# Mutating a minibinder against a MarR family regulator

The target is a DNA-binding MarR family transcriptional regulator from Actinomycetes, possibly a single domain of it: MTATAEDPRWLDDGEMRAWRAYVIASELLRKQLNRELQDRHGLALADYEVLVRLSEQDGGQMRMAQLAGEVASSKSRLSHQIGRMETAGLVRRVECGDDARGVFAEITEAGRARLRETAPTHVAGVRAHLVDLLTAGDQTALAEIFERVLDHLGHPEH

The starting design is a minibinder of 65 residues: DGLEAALMLLRFGPPDKRQAREVYKDVRRMIRQWADSREEAEEMLAIIDDEFDRVIERLEALERR

A model of the two together, with the target as the first chain:
Amino acid sequence: MTATAEDPRWLDDGEMRAWRAYVIASELLRKQLNRELQDRHGLALADYEVLVRLSEQDGGQMRMAQLAGEVASSKSRLSHQIGRMETAGLVRRVECGDDARGVFAEITEAGRARLRETAPTHVAGVRAHLVDLLTAGDQTALAEIFERVLDHLGHPEH
Amino acid sequence: DGLEAALMLLRFGPPDKRQAREVYKDVRRMIRQWADSREEAEEMLAIIDDEFDRVIERLEALERR
């Protein structure tokens, strides 16, 4: 939000083209990948992403505040999501005995099995709808571009 | 969501009518692909069309100086 009445520094044609392509492509890609997981497995992409992040941790667990950052979600939204996933048996909440205010999410064995079952569908989707459209040079540029953005935004590391 | 993204691009991107029309075409195409049904798409497109009219009116007012 700008608080001034002055003209902003508008994007030029090239900048706007890049911005539009990013915004539109990211919306359509995420929608498509979600449809494929939902249609084939009844699993939301957002839930798949939580399972991936947890599976990458030693012990399969992560503090809720850290997980919200990892999946770019709010604590409130993540808490509701984890509740639904817990009801489905994919994760569980764990309280740390040494940290009275810490709550962890932990992937269950059922969650790991679900991840193994669904990962091939997701990988195929990422390939079909993004990766296989790119040259190796495109892939390098994409990684470098978004790494700069993530560093600027302070995105937490794995 | 696709509608929120479309409105953002339309409201805050184009500095003139030419660019506004280009954005408008792109976001209409996006909405048709993004929506889960023809009915949902038509509802969203109605909102987009109304917003486009407002954007054009604003840009024409700016051209009068």
């Amino acid at each position: 939000m700008t608080a001034t009445a002055e003209d902003p520094r508008w994007l030029d044609d090239g900048e706007m083209r890049a911005w539009r392509a990013y915004v539109i492509a990211s919306e359509l890609l995420r929608k498509q990948l979600n449809r494929e997981l939902q249609d084939r497995h009844g699993l939301a992409l957002a839930d798949y992403e939580v399972l991936v992040r947890l599976s990458e941790q030693d012990g399969g667990q992560m503090r809720m505040a850290q997980l919200a950052g990892e999946v770019a979600s709010s604590k409130s939204r993540l808490s509701h999501q984890i509740g639904r996933m817990e009801t489905a048996g994919l994760v569980r909440r764990v309280e740390c005995g040494d940290d009275a205010r810490g709550v962890f999410a932990e992937i269950t064995e059922a969650g790991r099995a679900r991840l193994r079952e669904t990962a091939p569908t997701h990988v195929a989707g990422v390939r079909a709808h993004l990766v296989d459209l790119l040259t190796a040079g495109d892939q390098t540029a994409l990684a470098e571009i978004f790494e700069r953005v993530l560093d600027h935004l302070g995105h937490p590391e794995h | 969501d696709g509608l929120e993204a479309a409105l953002m691009l339309l409201r805050f991107g184009p500095p003139d009518k030419r660019q506004a029309r280009e954005v408008y075409k792109d976001v209409r195409r996006m909405i048709r692909q993004w929506a889960d049904s023809r009915e949902e798409a038509e509802e969203m497109l109605a909102i987009i069309d109304d917003e486009f009219d407002r954007v054009i009116e604003r840009l024409e007012a700016l051209e009068r100086r």

The site is a helical stretch of the target from D13 to R35, together with the preceding loop residues W10, L11 and D12. It is acidic near the loop and basic at the far end, around K31 and R35. Between them, M16, W19, V23, I24 and L28 offer nonpolar surface, interspersed with the charges of R20 and E27.

The binder's first helix lays A5, M8 and L9 against the middle of this site. Its second helix runs from R18 and Q19, beside target D13, to W34, beside target K31, and a loop at either end extends the contact.

All structures and outcomes described here come from prediction rather than experiment. Each mutant is compared with the reference, the best design up to that point, which is initially the starting design.

## R18K and A35D

Binder R18, in the second helix, forms a salt bridge with target D13, and the loop residue A35 makes a backbone hydrogen bond to target R35. With lysine and aspartate in their places, predicted affinity falls sharply, and the starting design remains the reference.

The mutant cannot be placed reliably on the target, so no contacts explain the loss, and neither mutation can be singled out.

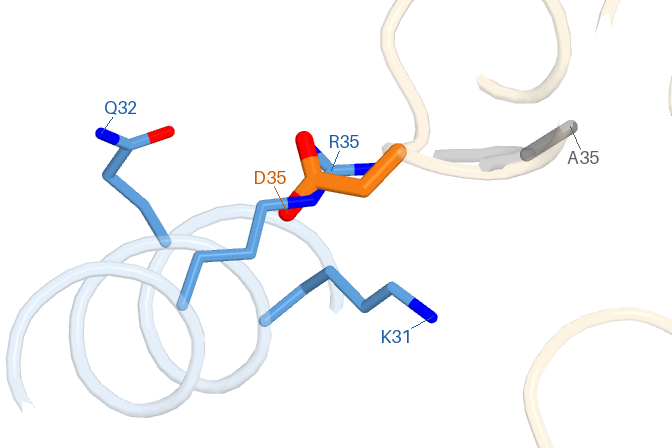
A35D with the mutant laid onto the reference pose, showing the old side chain in gray, the new one in orange, and target K31, Q32 and R35 in blue. The close-ups each come from a single predicted structure, whose polar contacts are dashed; a bond that most other predictions lack is treated as absent in the text.

## V23T

The binder's V23, in the second helix, rests against target R20. Changing it to threonine is predicted to be beneficial, and this mutant becomes the reference.

T23 keeps the packing and adds a hydrogen bond to the same arginine. Threonine has nearly the shape of valine, so the likely advantage is a hydroxyl in place of a methyl group beside a charged neighbor.

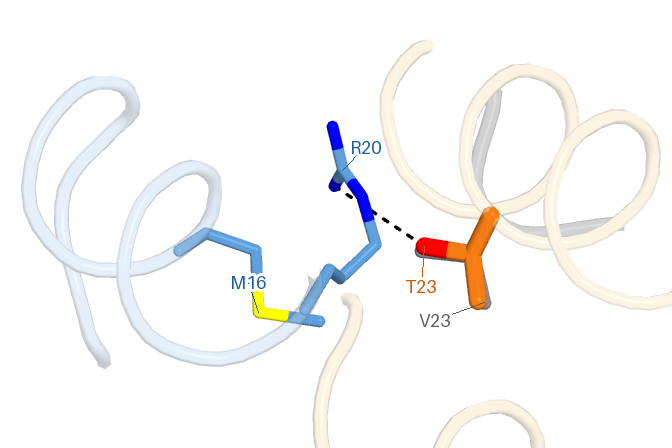
V23T beside target M16 and R20.

## Q19F and W34D

This mutant alters both ends of the binder's second helix. Q19 hydrogen-bonds to target D13 and touches M16, while W34 lies across target E27, L28 and K31 and makes a backbone hydrogen bond to R35. The pair is predicted to be strongly deleterious and is discarded.

No dependable bound arrangement emerges. Losing a polar amide, losing a broad aromatic ring, or both could be responsible.

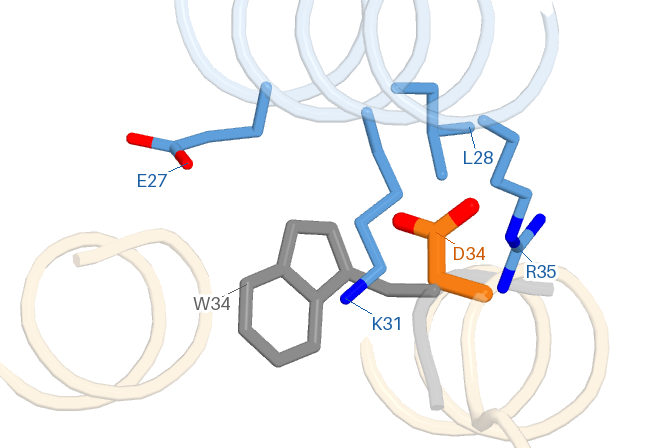
W34D superimposed on the reference pose, with target E27, L28, K31 and R35.

## P15K

Binder P15 sits in the loop between the first two helices, against target W10. Predicted affinity rises when it becomes lysine, and P15K joins V23T in the reference.

K15 still leans on the tryptophan. Nearby, binder Q19 gains a hydrogen bond to the backbone of target L11, although binder T23 loses its bond to target R20. Removing the proline may let the loop settle differently, and a positive charge plausibly suits the acidic neighborhood of target D12 and D13.

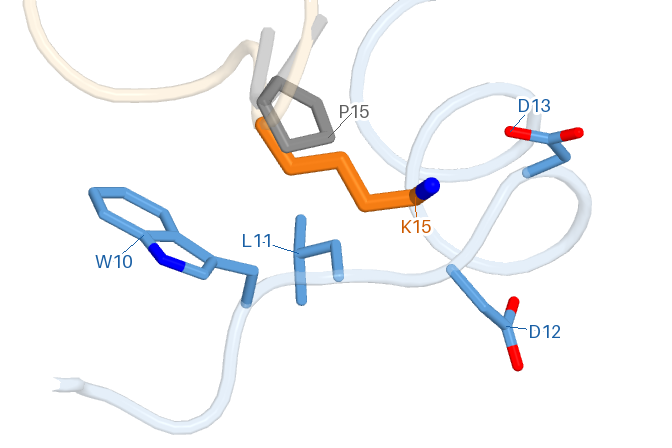
P15K with target W10, L11, D12 and D13.

## S37T

Binder S37, in the loop after the second helix, makes no lasting contact with the target. Threonine here is predicted to be neutral, and the reference keeps serine. T37 also stays clear of the target, so its extra methyl group presumably has nothing to engage.

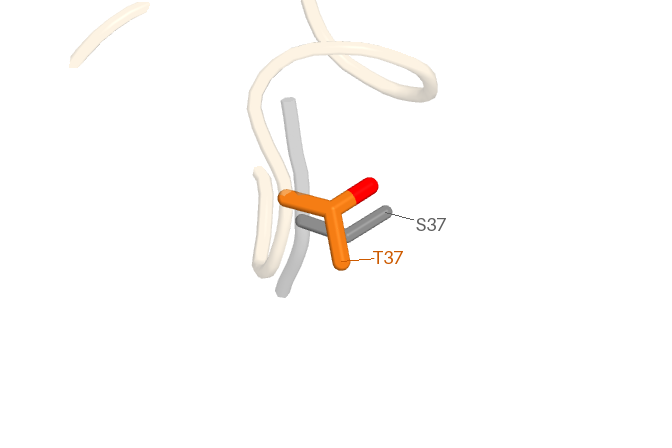
S37T, with no target residue near enough to be drawn.

## D36M

The binder's loop residue D36 forms salt bridges with target K31 and R35. On its replacement by methionine, predicted affinity falls steeply, so aspartate stays.

M36 only grazes target K31. Binder W34 and A35 lose their backbone hydrogen bonds to target R35, and even binder M8 parts from target W19. The carboxylate appears to fasten the loop to the basic end of the site, helping to seat the rest of the binder.

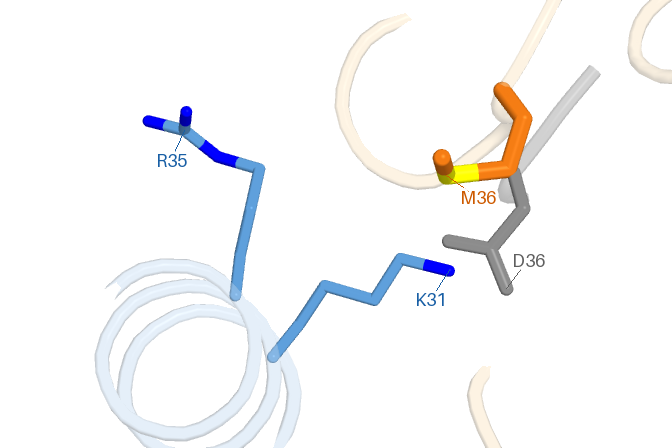
D36M beside target K31 and R35.

## Q19E

Binder Q19 now hydrogen-bonds to target D13 and the backbone of L11, and rests on M16. Conversion to glutamate is predicted to be deleterious and is not kept.

E19 retains the methionine contact but loses the hydrogen bonds and puts a negative charge near target D13. Glutamine can donate hydrogen bonds and a charged glutamate cannot, which, with the repulsion, probably explains the loss. A new salt bridge from binder K15 to target D13 and a restored bond from binder T23 to target R20 do not compensate.

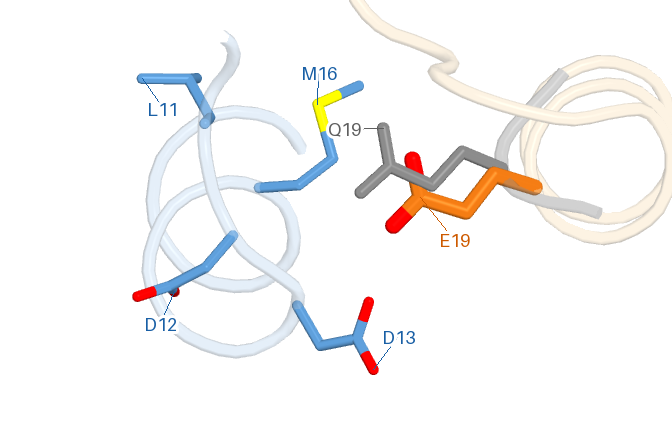
Q19E among target L11, D12, D13 and M16.

## F12N and E22D

In the reference, the binder's loop residue F12 brushes target W10, and E22 in the second helix forms a salt bridge with target R20. With asparagine and aspartate at these positions, predicted affinity rises, and both mutations are carried forward.

N12 remains at the fringe of target W10, while the shorter D22 gives up the salt bridge and scarcely reaches target R20. These contacts do not explain the gain, and it cannot be assigned to either mutation alone.

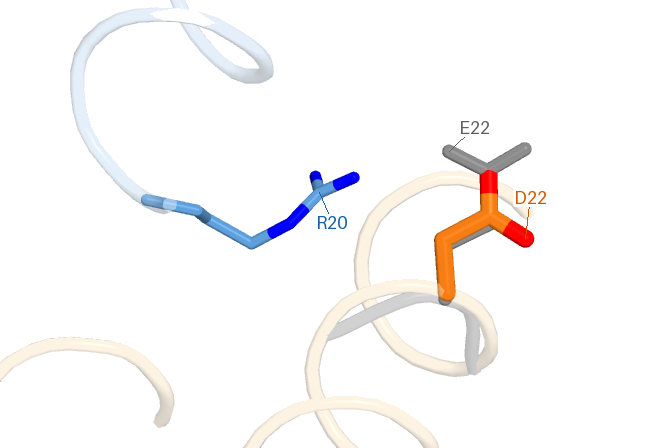
E22D beside target R20.

## Q33K

Binder Q33, late in the second helix, lies against target L28 and makes a backbone hydrogen bond to R35. Lysine leaves predicted affinity about level, and the reference stands.

K33 preserves both interactions, probably because its methylene groups pack much as glutamine's do and a backbone bond needs no particular side chain.

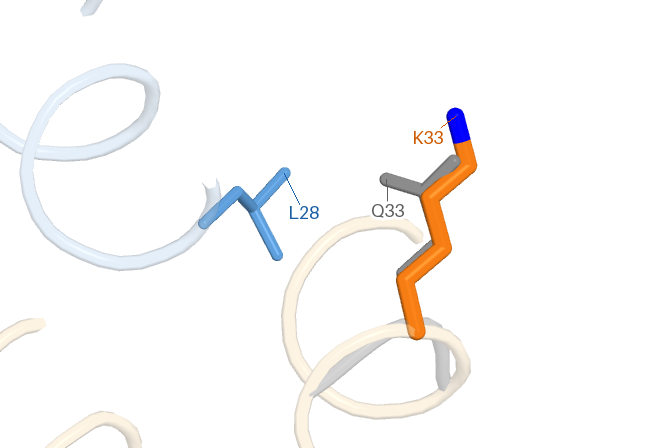
Q33K against target L28.

## R18E

Although binder R18 pairs with target D13 in the starting design, it has no persistent partner on the target in the current reference. Reversing its charge is predicted to be neutral, and the mutation is not adopted.

E18 is likewise unengaged, while binder K15 picks up a salt bridge to target D13. The arginine thus seems dispensable in this background.

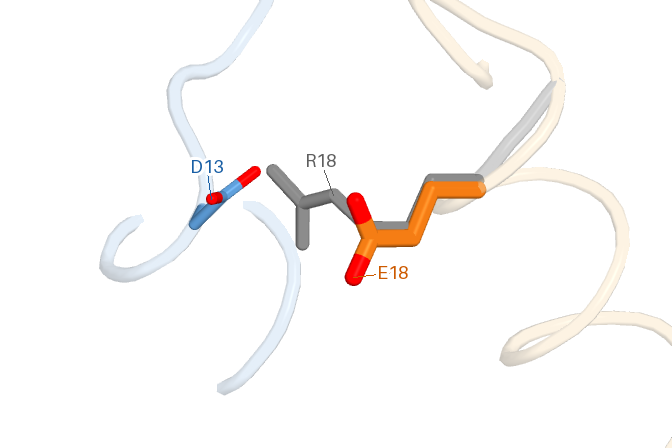
R18E near target D13.

## M8V

From the binder's first helix, M8 reaches target W19 and V23. Predicted affinity falls with valine in its place, and methionine is retained.

V8 makes no sustained contact, and the neighboring binder L9 also loses its contact with target W19. Hydrophobic character alone appears insufficient: the patch probably calls for the reach of a long, flexible side chain.

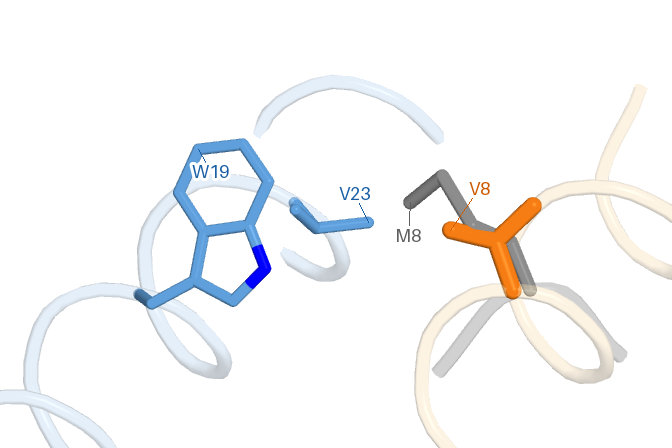
M8V with target W19 and V23.

## R29E

Binder R29 belongs to the second helix but has no regular contact with the target. Predicted affinity is essentially unchanged with glutamate, and the reference keeps arginine. E29 finds no partner either, which suggests that charge matters little here.

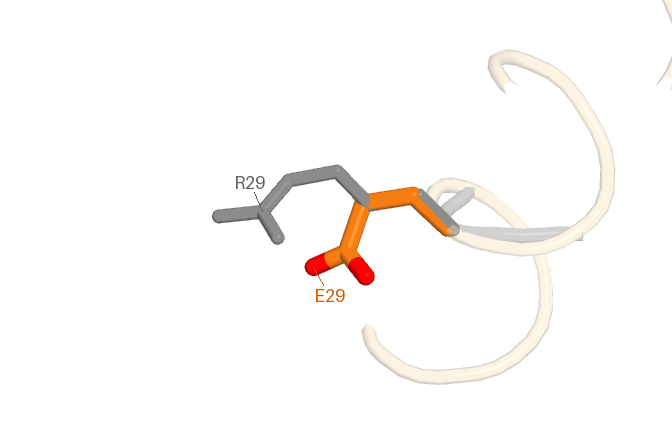
R29E, with no target residue in drawing range.

## R18E and Q33K

Two earlier binder mutations now appear together, at the unengaged R18 and at Q33, which contacts target L28 and R35. The combination is predicted to be neutral and is set aside.

E18 stays free, and K33 keeps the glutamine's contacts. Binder K15 gains a salt bridge to target D13 and binder T23 a hydrogen bond to target R20, while binder L9 loses touch with target W19. These shifts may offset one another or simply count for little.

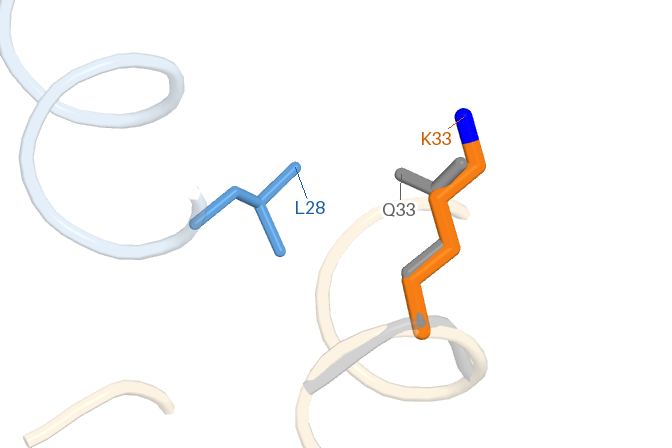
Q33K in the double mutant with R18E, beside target L28.

## K15F

Binder K15 lies along target W10. Substituting phenylalanine is predicted to be deleterious, so lysine remains.

F15 also meets the tryptophan, but binder Q19 loses its packing against target M16. Since proline, lysine and phenylalanine all touch W10, the advantage of lysine probably lies elsewhere, perhaps in its flexibility or its charge near the target's acidic residues.

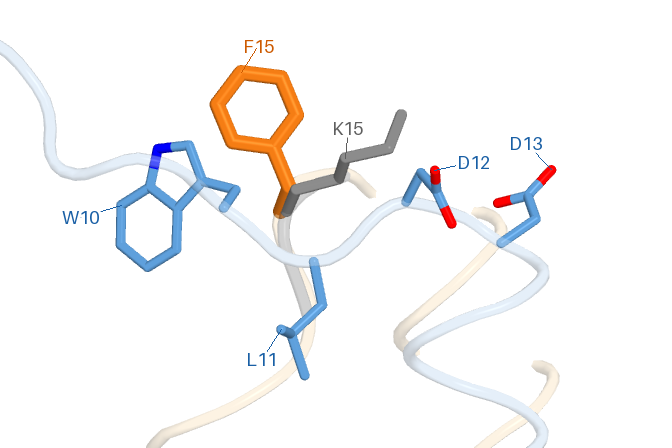
K15F with target W10, L11, D12 and D13.

## Q33R

Arginine replaces binder Q33, which has its side chain on target L28 and a backbone hydrogen bond to target R35. Predicted affinity holds about steady, and the reference is unchanged.

R33 makes the same contacts as glutamine and lysine. All three have an aliphatic stem, which seems to matter more here than the polar tip.

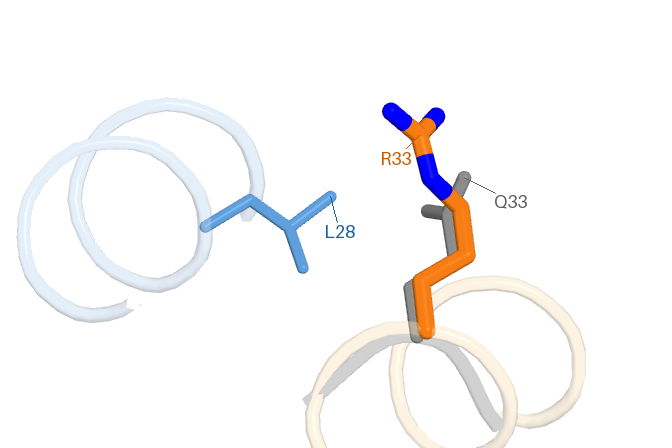
Q33R against target L28.

## Q33K and S37T

This mutant changes binder Q33, the neighbor of target L28 and R35, along with S37, which lies off the interface. Together the mutations are predicted to be neutral, and neither is kept.

K33 maintains the packing and the backbone bond, and T37 remains out of contact. As both are also neutral singly, there is no sign that they cooperate.

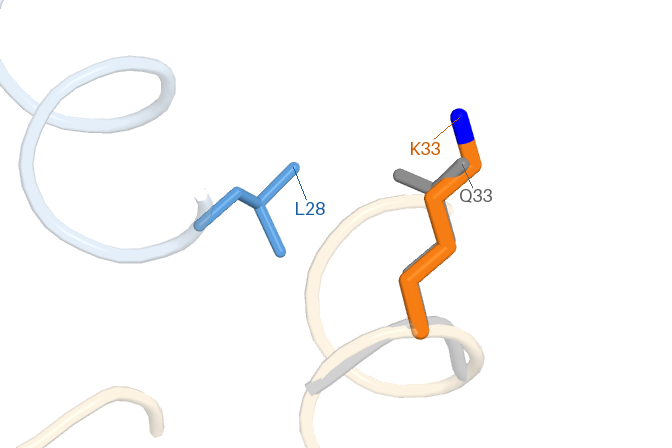
Q33K in the double mutant with S37T, beside target L28.

## M8P and Q19D

Binder M8 covers target W19 and V23, and binder Q19 engages target L11, D13 and M16. When they become proline and aspartate, predicted affinity falls far below that of the reference, which stays in place.

P8 has no steady hold on the target, and D19 merely skims target R20. Bonds from binder K15 to target D13 and from binder T23 to target R20 appear without rescuing the mutant. Proline may distort the first helix, and aspartate lacks glutamine's hydrogen-bond donor, but their shares of the loss cannot be separated.

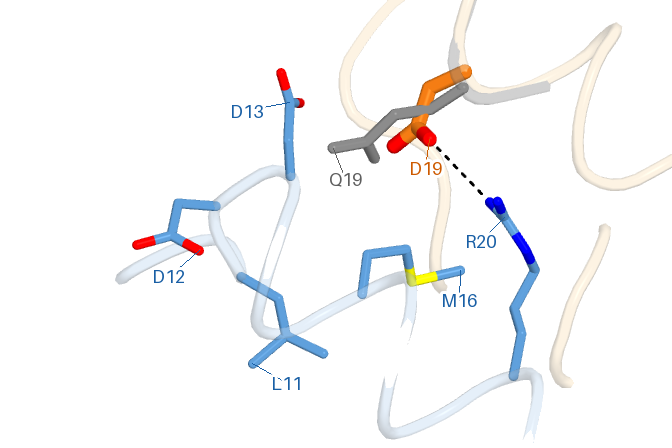
Q19D with target L11, D12, D13, M16 and R20.

## W34H

Binder W34 spreads over target E27, L28 and K31, with a backbone hydrogen bond to R35. Histidine at this position is predicted to be highly deleterious, and tryptophan is retained.

H34 makes backbone hydrogen bonds to target K31 and R35 and still leans on K31, but no longer covers E27 or L28. The smaller, more polar ring probably buries too little surface, a deficit that the added hydrogen bond does not repair.

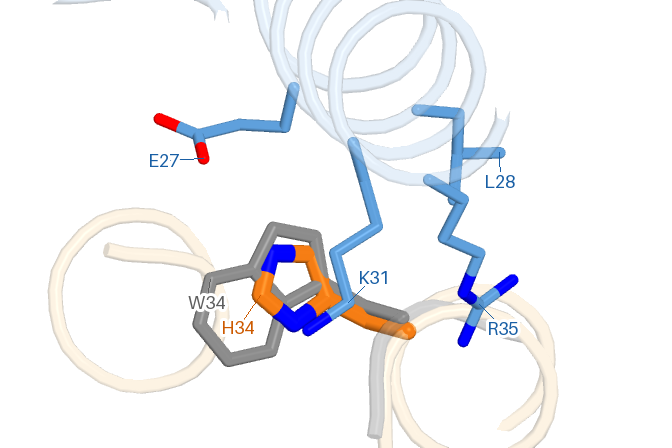
W34H with target E27, L28, K31 and R35.

## The final design: F12N, P15K, E22D and V23T

The best design overall is the reference established by F12N and E22D, which also carries V23T and P15K: DGLEAALMLLRNGPKDKRQARDTYKDVRRMIRQWADSREEAEEMLAIIDDEFDRVIERLEALERR

Its interface is modelled with confidence, and its predicted affinity is far above that of the starting design.

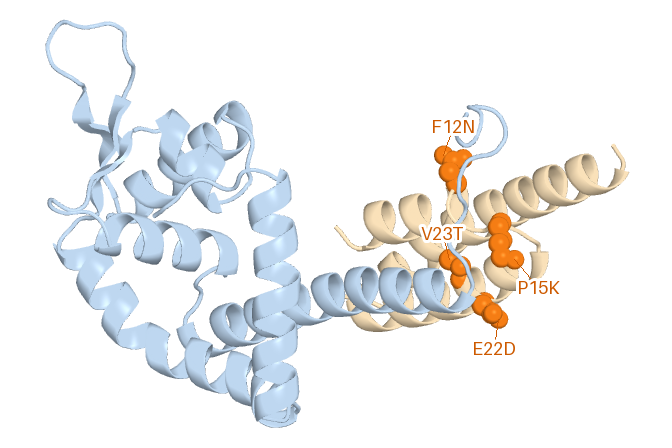
The final complex, with the target in pale blue, the binder in pale orange, and the side chains that differ from the start as orange spheres.

## What this target wants from a binder

The predictions favor a nonpolar center flanked by polar groups matched to each end of the site. In the center, binder M8 and L9 cover the region of target W19 and V23, binder M30 meets target I24 and L28, and binder W34 spans target E27, L28 and K31. Single mutations support a long hydrophobic side chain at position 8 and a large aromatic ring at 34. The roles of L9 and M30, like the salt bridge from binder D26 to target R20, are inferred from contacts alone.

At the target's basic end, the favored binder has a carboxylate at position 36. Toward the acidic end, it has a hydrogen-bonding glutamine at 19, lysine at 15, and threonine at 23 beside target R20. Binder N12 and D22 are supported only as a pair. In the backgrounds tested, binder positions 18 and 29 tolerate charge reversal, 33 accepts long basic side chains, and 37 accepts threonine, all without predicted gain.

The predictions argue against shrinking binder residues 8 or 34, removing the charge at 36, placing an acid at 19, or exchanging lysine 15 for phenylalanine. In these mutants, a salt bridge or hydrogen bond gained along the way does not make up for the loss of a well-fitted side chain.